Interviewer: The target is an acyl carrier protein from Flavobacteriaceae.

Target sequence: MKEQLIAIVKEALELENENVSLTDHLSSYESWDSLGRLSLMALIDESFDIQLSDEEFNSFETIEDLHKALVAKKQ

Starting binder: SMLEEQRRLARRLVEEARSPGAAAVYVREQVAGMKSLVPPEAYDYFMRRTAGAPEATADDVVDSIMDFARRAHPIALRLILHRLERFVREENQ

The two are predicted to dock like this:
């Protein structure tokens, strides 16, 4: 899951840089705007069949926060 | 065109749902779930347009989805259709 999530974040946020880690703050990326967030939400739904609420999505500071939320929702 | 294909998919899914009203209610829930991610005017338009959700006809539901997509972003349409497809599949199990 972790490696797939990093790939999804890179695709959604157009981060061609290979140095994306779980501890990165999402707000540090210029592409972390409404469009990038929408792209990420869509890719997560398509890849993991997990639906995040708008409130959950807006609460994440790091990619690790997102990962923990996905693990918690997966059975 | 891709948009015409997506409209045809939307109609098929709404017609396969238990009722057009059920599809409308579900889509409203999905749009609510992306409120901060779409233009405020697109959101307000959609919520106002679909206030009569349980009584919606299939045409109303399809038109509201496509009109929302035109005001928001193609990714929003893709997400709505993906979730609607899952919803219909689960209803029919």
């Amino acid at each position: 899951m972790k490696e797939q999530l990093i790939a999804i974040v890179k695709e959604a946020l157009e981060l061609e840089n290979e140095n994306v880690s779980l501890t990165d703050h999402l707000s540090s990326y210029e592409s972390w705007d409404s469009l990038g967030r929408l792209s990420l939400m869509a890719l997560i739904d398509e890849s993991f069949d997990i639906q995040l609420s708008d409130e959950e999505f807006n609460s994440f500071e790091t990619i690790e926060d997102l990962h923990k939320a996905l693990v918690a929702k997966k059975q | 065109s891709m948009l015409e294909e997506q409209r045809r998919l939307a109609r098929r899914l709404v017609e396969e749902a238990r009722s057009p009203g059920a599809a409308a209610v579900y889509v409203r829930e999905q749009v609510a779930g992306m409120k901060s991610l779409v233009p405020p005017e697109a959101y307000d338009y959609f919520m106002r347009r679909t206030a009569g959700a349980p009584e919606a006809t299939a045409d109303d539901v399809v038109d509201s989805i496509m009109d929302f997509a035109r005001r928001a972003h193609p990714i929003a349409l893709r997400l709505i259709l993906h979730r609607l497809e899952r919803f219909v599949r689960e209803e029919n199990q």

Designer: All structures and binding effects here are a model's predictions, presumably reasonable but not measured.

Interviewer: Would changing the binder's leucine 37 to isoleucine and isoleucine 75 to threonine make binding weaker or stronger?

Designer: Weaker, the model predicts. Ile37, in helix 2, reaches more target residues than leucine, but Thr75, in helix 5, loses the target's Ser39. Smaller, polar threonine may cover that surface poorly, though either edit could be responsible.

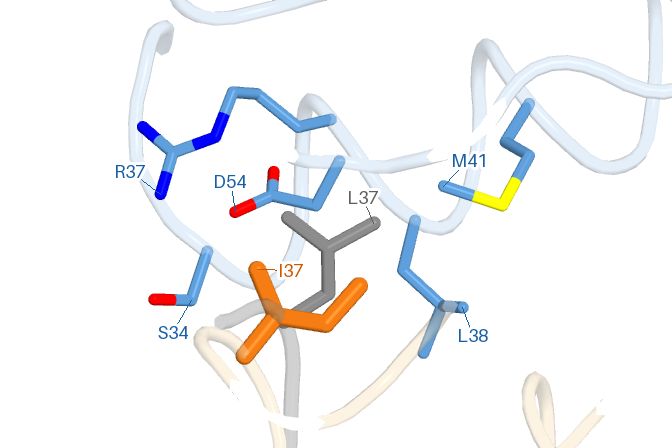
Leucine 37 to isoleucine near target Arg37, Leu38 and Met41, with old side chains gray, new ones orange and target residues blue. Dashes in these pictures mark polar contacts in a single prediction; the discussion ignores those that don't recur across predictions.

Interviewer: Would glutamine 30 to glutamate with lysine 35 to methionine beat the baseline?

Designer: No, it is predicted to fall short. Glu30 keeps the hydrogen bond to the target's Gln51, while Met35 loses a faint contact with its Asp54. Both edits make helix 2 more negative, which may suit this acidic target badly.

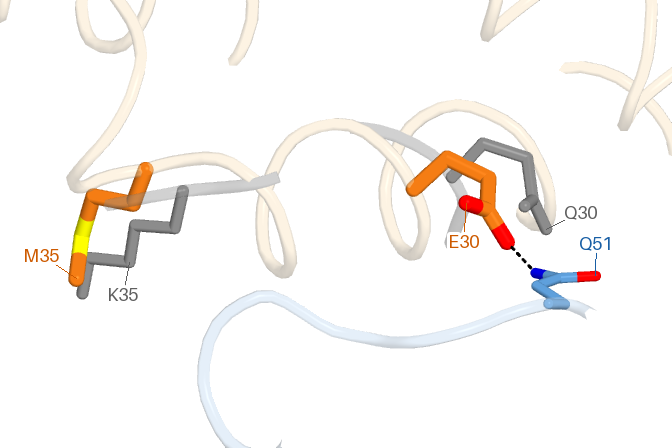
Glutamine 30 to glutamate and lysine 35 to methionine, with target Gln51.

Interviewer: Do proline 40 to glutamate and histidine 82 to arginine leave the target bound more firmly?

Designer: Yes, more firmly in the prediction, so this becomes the baseline. His82 hydrogen-bonded to the target's Asp45; the longer, positive arginine forms salt bridges with Asp45 and Asp49. That plausibly explains the gain, since position 40 has no steady contact either way.

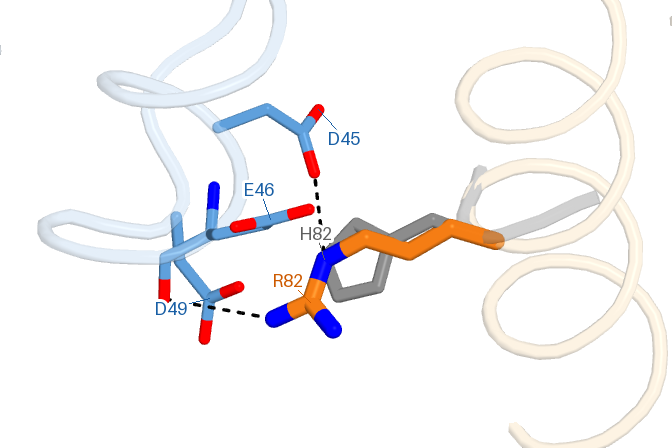
Histidine 82 to arginine, with target Asp45, Glu46 and Asp49.

Interviewer: Do leucine 79 to valine and arginine 83 to histidine strengthen binding?

Designer: No, predicted binding gets much weaker, and the model cannot place the binder reliably. Leu79 lay against the target's Met41, Ala42 and Asp45, and Arg83 paired with Asp45. Shortening both may undermine helix 5's grip.

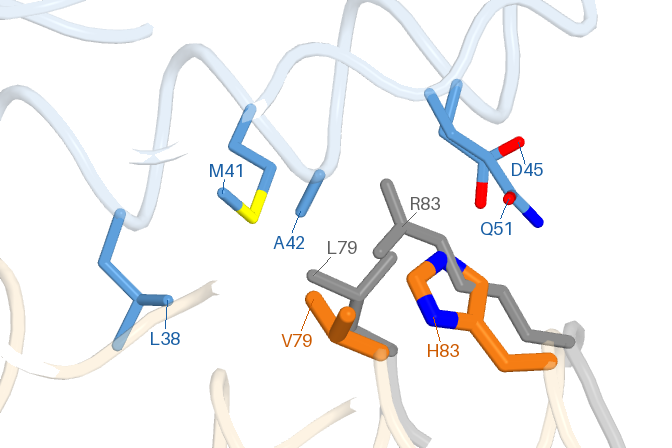
Leucine 79 to valine and arginine 83 to histidine, with target Met41, Ala42 and Asp45.

Interviewer: Would I regret ordering methionine 34 to isoleucine with arginine 83 to tryptophan?

Designer: No, predicted binding improves, and both edits join the baseline. Met34 only grazed the target's Asp54, whereas Ile34 settles against its hydrophobic Leu38 and Met41. Trp83 gives up the Asp45 salt bridge and makes little contact, so that bridge looks dispensable, and the new packing may supply the gain.

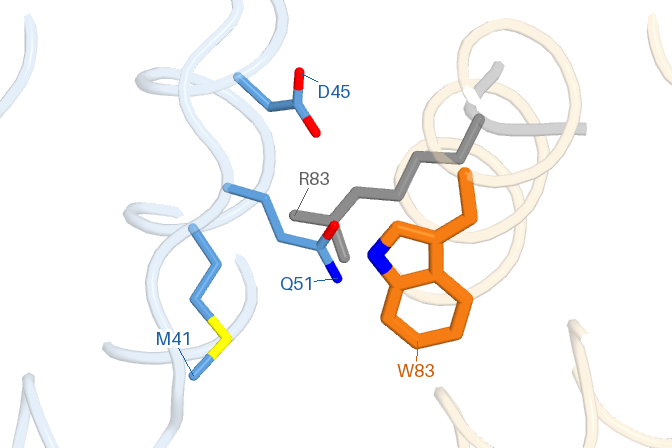
Arginine 83 to tryptophan, with target Met41, Asp45 and Gln51.

Interviewer: Does binding rise after serine 64 to isoleucine and alanine 76 to isoleucine?

Designer: Yes, computed binding rises, making this the baseline. Ala76 had no steady contact, but isoleucine reaches the target's Leu38, probably burying more hydrophobic surface. Position 64, in helix 4, stays off the interface, though an indirect contribution is possible.

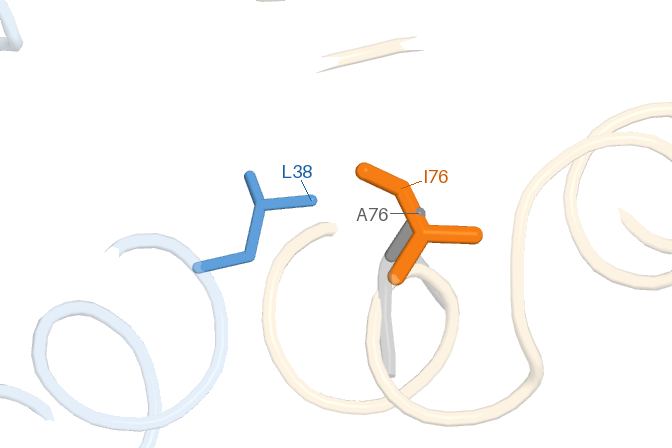
Alanine 76 to isoleucine, with target Leu38.

Interviewer: Weaker or stronger with glycine 33 to leucine and leucine 79 to isoleucine?

Designer: Weaker, the model expects. Position 33 still only brushes the target's Asp54. Ile79 adds a contact with its Leu38, but the binder's Leu37 loses Met41. Like valine, isoleucine branches close to the backbone, which may fit poorly here.

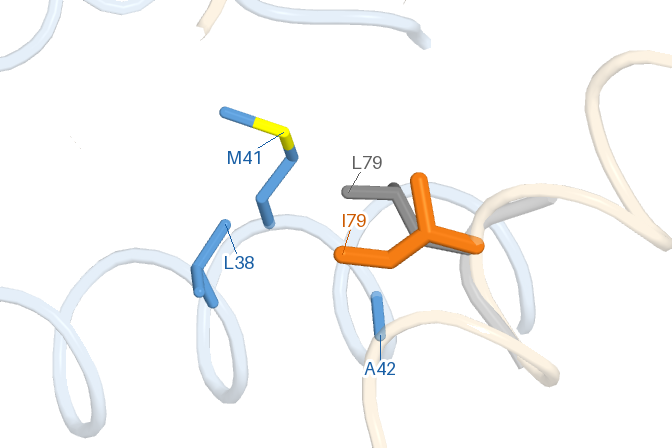
Leucine 79 to isoleucine, with target Leu38, Met41 and Ala42.

Interviewer: Would arginine 78 to threonine with arginine 86 to tyrosine beat the baseline?

Designer: No, it is predicted to fall far short. Arg78 formed a salt bridge with the target's Glu46, while Arg86 paired with Asp45 and Asp49 and hydrogen-bonded to Gln51. The neutral replacements keep none of these bonds, suggesting that helix 5 relies on charge pairing.

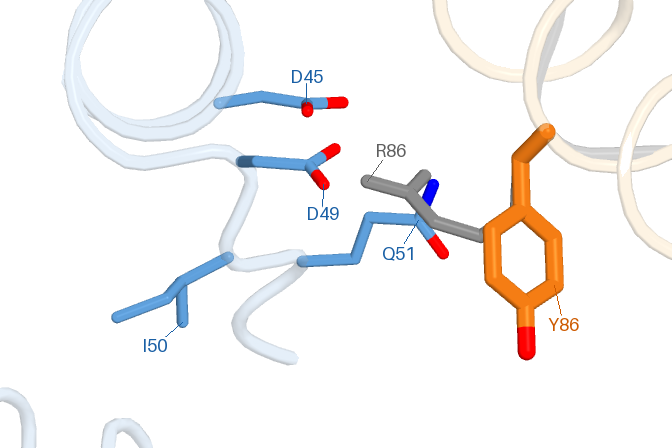
Arginine 86 to tyrosine, with target Asp45, Asp49 and Gln51.

Interviewer: Is the target held more firmly after isoleucine 75 to tyrosine and arginine 78 to lysine?

Designer: No, far less firmly in the model. Lys78 keeps the bridge to the target's Glu46. Tyr75 gains its Glu11 and Leu43 but leaves Leu38, and the binder's Leu37 loses Met41. The bulky ring may disturb the hydrophobic fit, although the contacts don't clearly explain so large a drop.

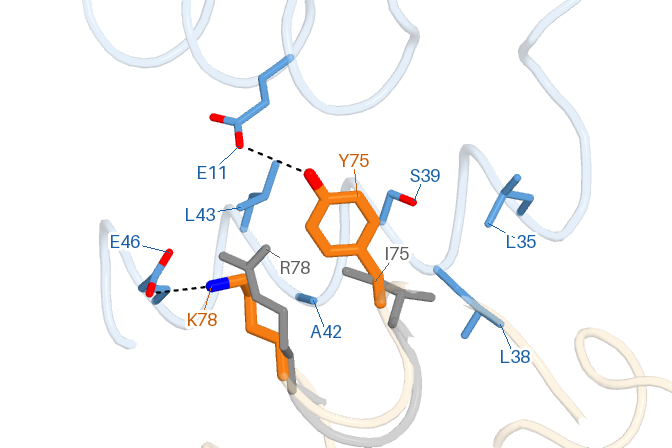
Isoleucine 75 to tyrosine and arginine 78 to lysine, with target Glu11, Leu38, Leu43 and Glu46.

Interviewer: Do leucine 37 to glycine and arginine 86 to glutamate strengthen binding?

Designer: No, predicted binding weakens sharply, with no dependable docking. Glycine removes a side chain that touched the target's Ser34, Arg37, Leu38, Met41 and Asp54, and can destabilize a helix. Glutamate would probably repel the aspartates that Arg86 attracted.

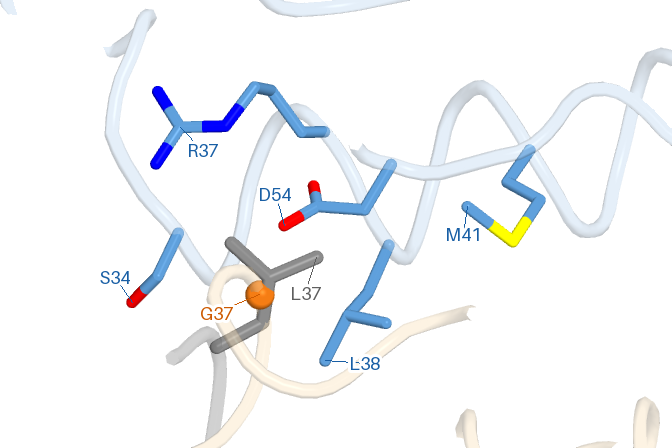
Leucine 37 to glycine, with target Ser34, Arg37, Leu38, Met41 and Asp54.

Interviewer: Would I regret ordering arginine 78 to glutamine with arginine 86 to glutamate?

Designer: Probably; predicted binding is far worse, and the binder's placement is again uncertain. Leu37 is intact this time, so neutralizing the partner of the target's Glu46 while reversing the charge facing its aspartates appears to be enough.

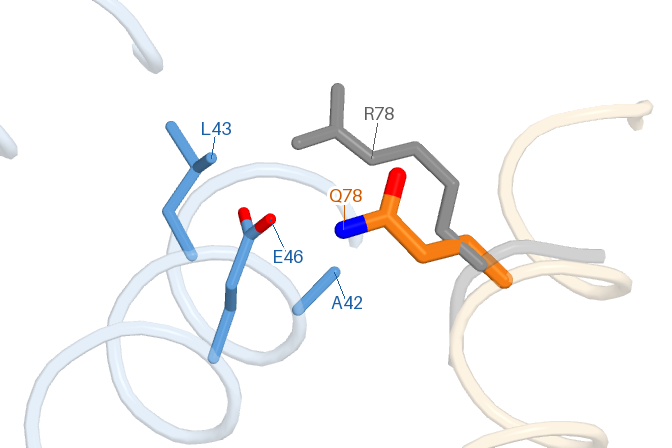
Arginine 78 to glutamine, with target Ala42, Leu43 and Glu46.

Interviewer: Does binding rise after isoleucine 34 to leucine and aspartate 60 to glutamate?

Designer: No, it stays about flat in the prediction, so the baseline stands. Leu34 loses the target's Leu38 but keeps Met41, which may suffice. Position 60 keeps its charge and stays off the interface.

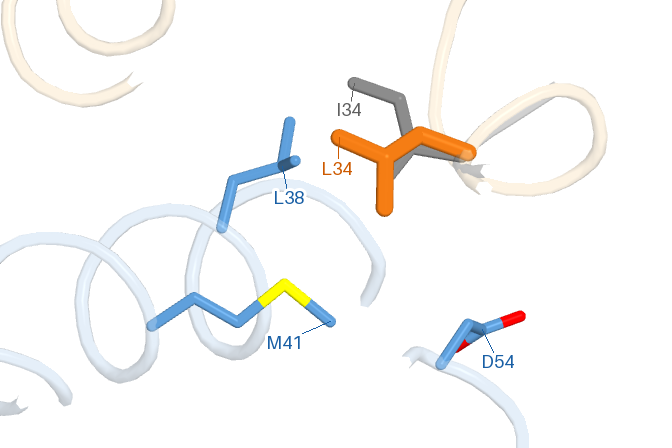
Isoleucine 34 to leucine, with target Leu38, Met41 and Asp54.

Interviewer: Would isoleucine 76 to valine with arginine 86 to glutamine bind weaker or stronger?

Designer: Weaker, by the model's estimate. The shorter Val76 scarcely reaches the target's Leu38, and neutral Gln86 cannot form the salt bridges. The binder's Gln30 also loses its hydrogen bond to Gln51. Any of these losses could contribute.

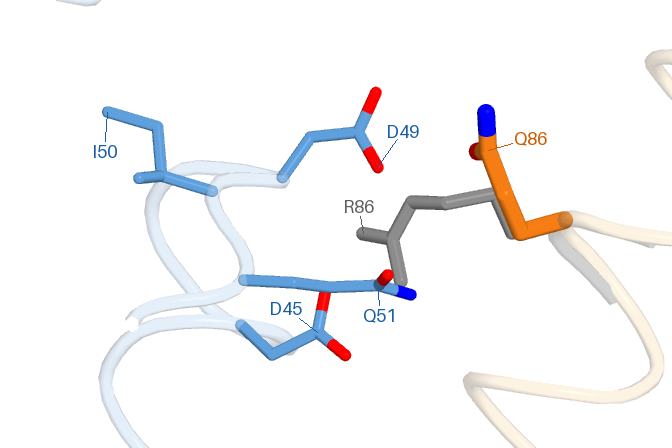
Arginine 86 to glutamine, with target Asp45, Asp49 and Gln51.

Interviewer: Would histidine 73 to glutamine with arginine 78 to alanine beat the baseline?

Designer: No, predicted binding falls far below it. Gln73, in a loop, keeps the target's Leu35 and adds Leu38. Alanine cannot pair with the target's Glu46, making that lost bridge the likelier cause.

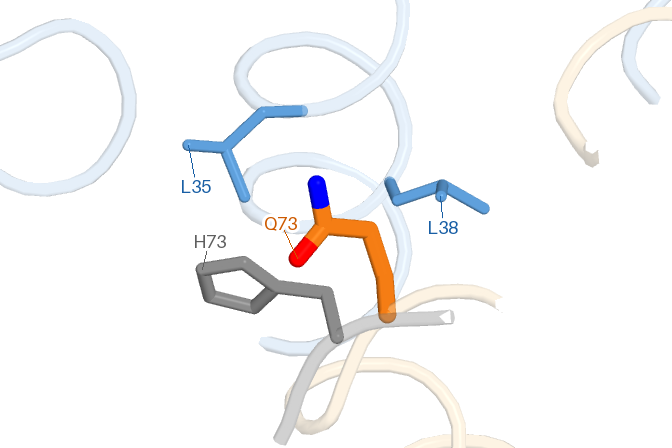
Histidine 73 to glutamine, with target Leu35 and Leu38.

Interviewer: Do glutamine 30 to arginine and arginine 86 to lysine give a firmer hold?

Designer: No, the modelled hold is much weaker. Arg30 loses the hydrogen bond to the target's Gln51, and Lys86 only skims its Asp49 and Gln51. Positive charge alone seems insufficient; arginine's broad, forked tip may be what lets position 86 engage several partners.

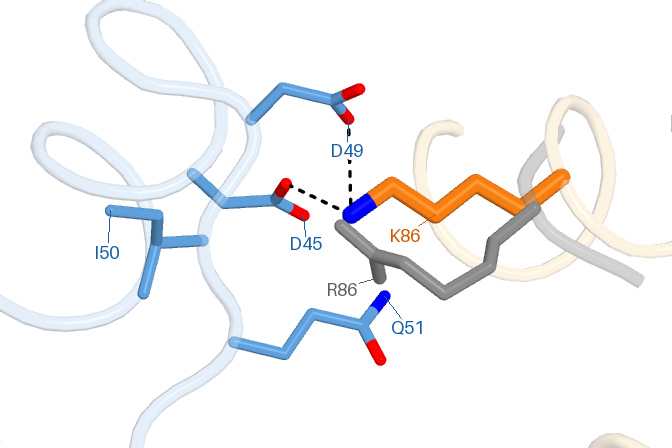
Arginine 86 to lysine, with target Asp45, Asp49 and Gln51.

Interviewer: Do isoleucine 75 to serine and arginine 78 to tyrosine strengthen binding?

Designer: No, predicted binding is far weaker, with no trustworthy arrangement. Serine is probably too small and polar to replace Ile75 against the target's Leu38, Ser39 and Ala42, and tyrosine offers its Glu46 no positive charge.

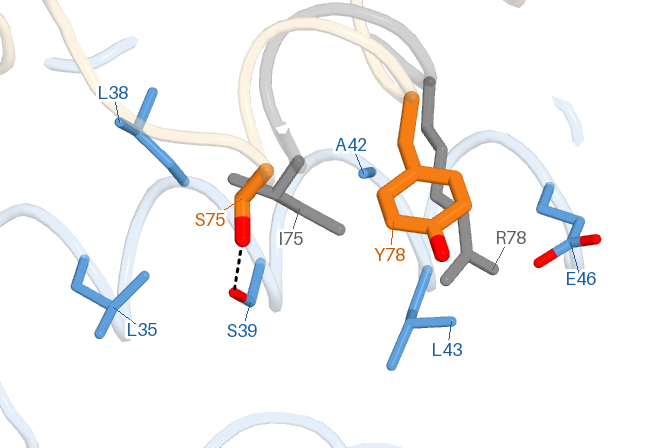
Isoleucine 75 to serine and arginine 78 to tyrosine, with target Leu38, Ser39, Ala42 and Glu46.

Interviewer: Which design comes out best?

Designer: The one carrying Ile34, Glu40, Ile64, Ile76, Arg82 and Trp83. It is predicted to bind far better than the start, with a confidently modelled interface.

Final binder: SMLEEQRRLARRLVEEARSPGAAAVYVREQVAGIKSLVPEEAYDYFMRRTAGAPEATADDVVDIIMDFARRAHPIILRLILRWLERFVREENQ

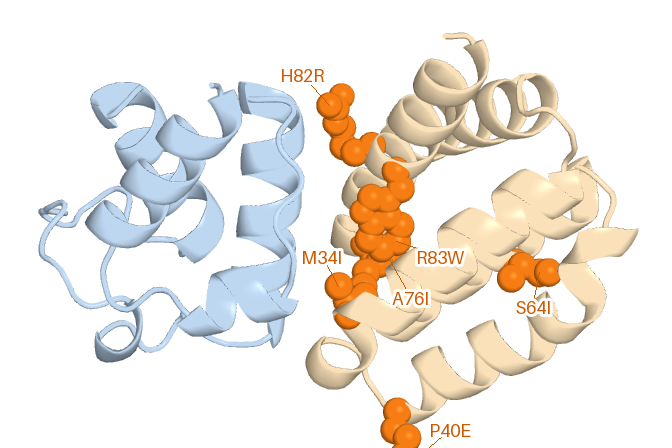
The final complex, with the target pale blue, the binder pale orange and changed side chains as orange spheres.

Interviewer: What does this target want from a binder?

Designer: The predictions favor hydrophobic packing next to charge pairing. Around the target's Leu38, Met41 and Ala42, they favor binder Leu37, Ile75, Ile76 and Leu79, with isoleucine or leucine at 34. Facing its acidic Asp45, Glu46 and Asp49, they favor arginines at 78, 82 and 86, while binder Gln30 hydrogen-bonds to the target's Gln51.

They disfavor shrinking the hydrophobic side chains, putting polar or bulky residues at 75, and replacing Arg78 or Arg86, even with lysine. Because the edits come in pairs, each single-position preference remains an inference.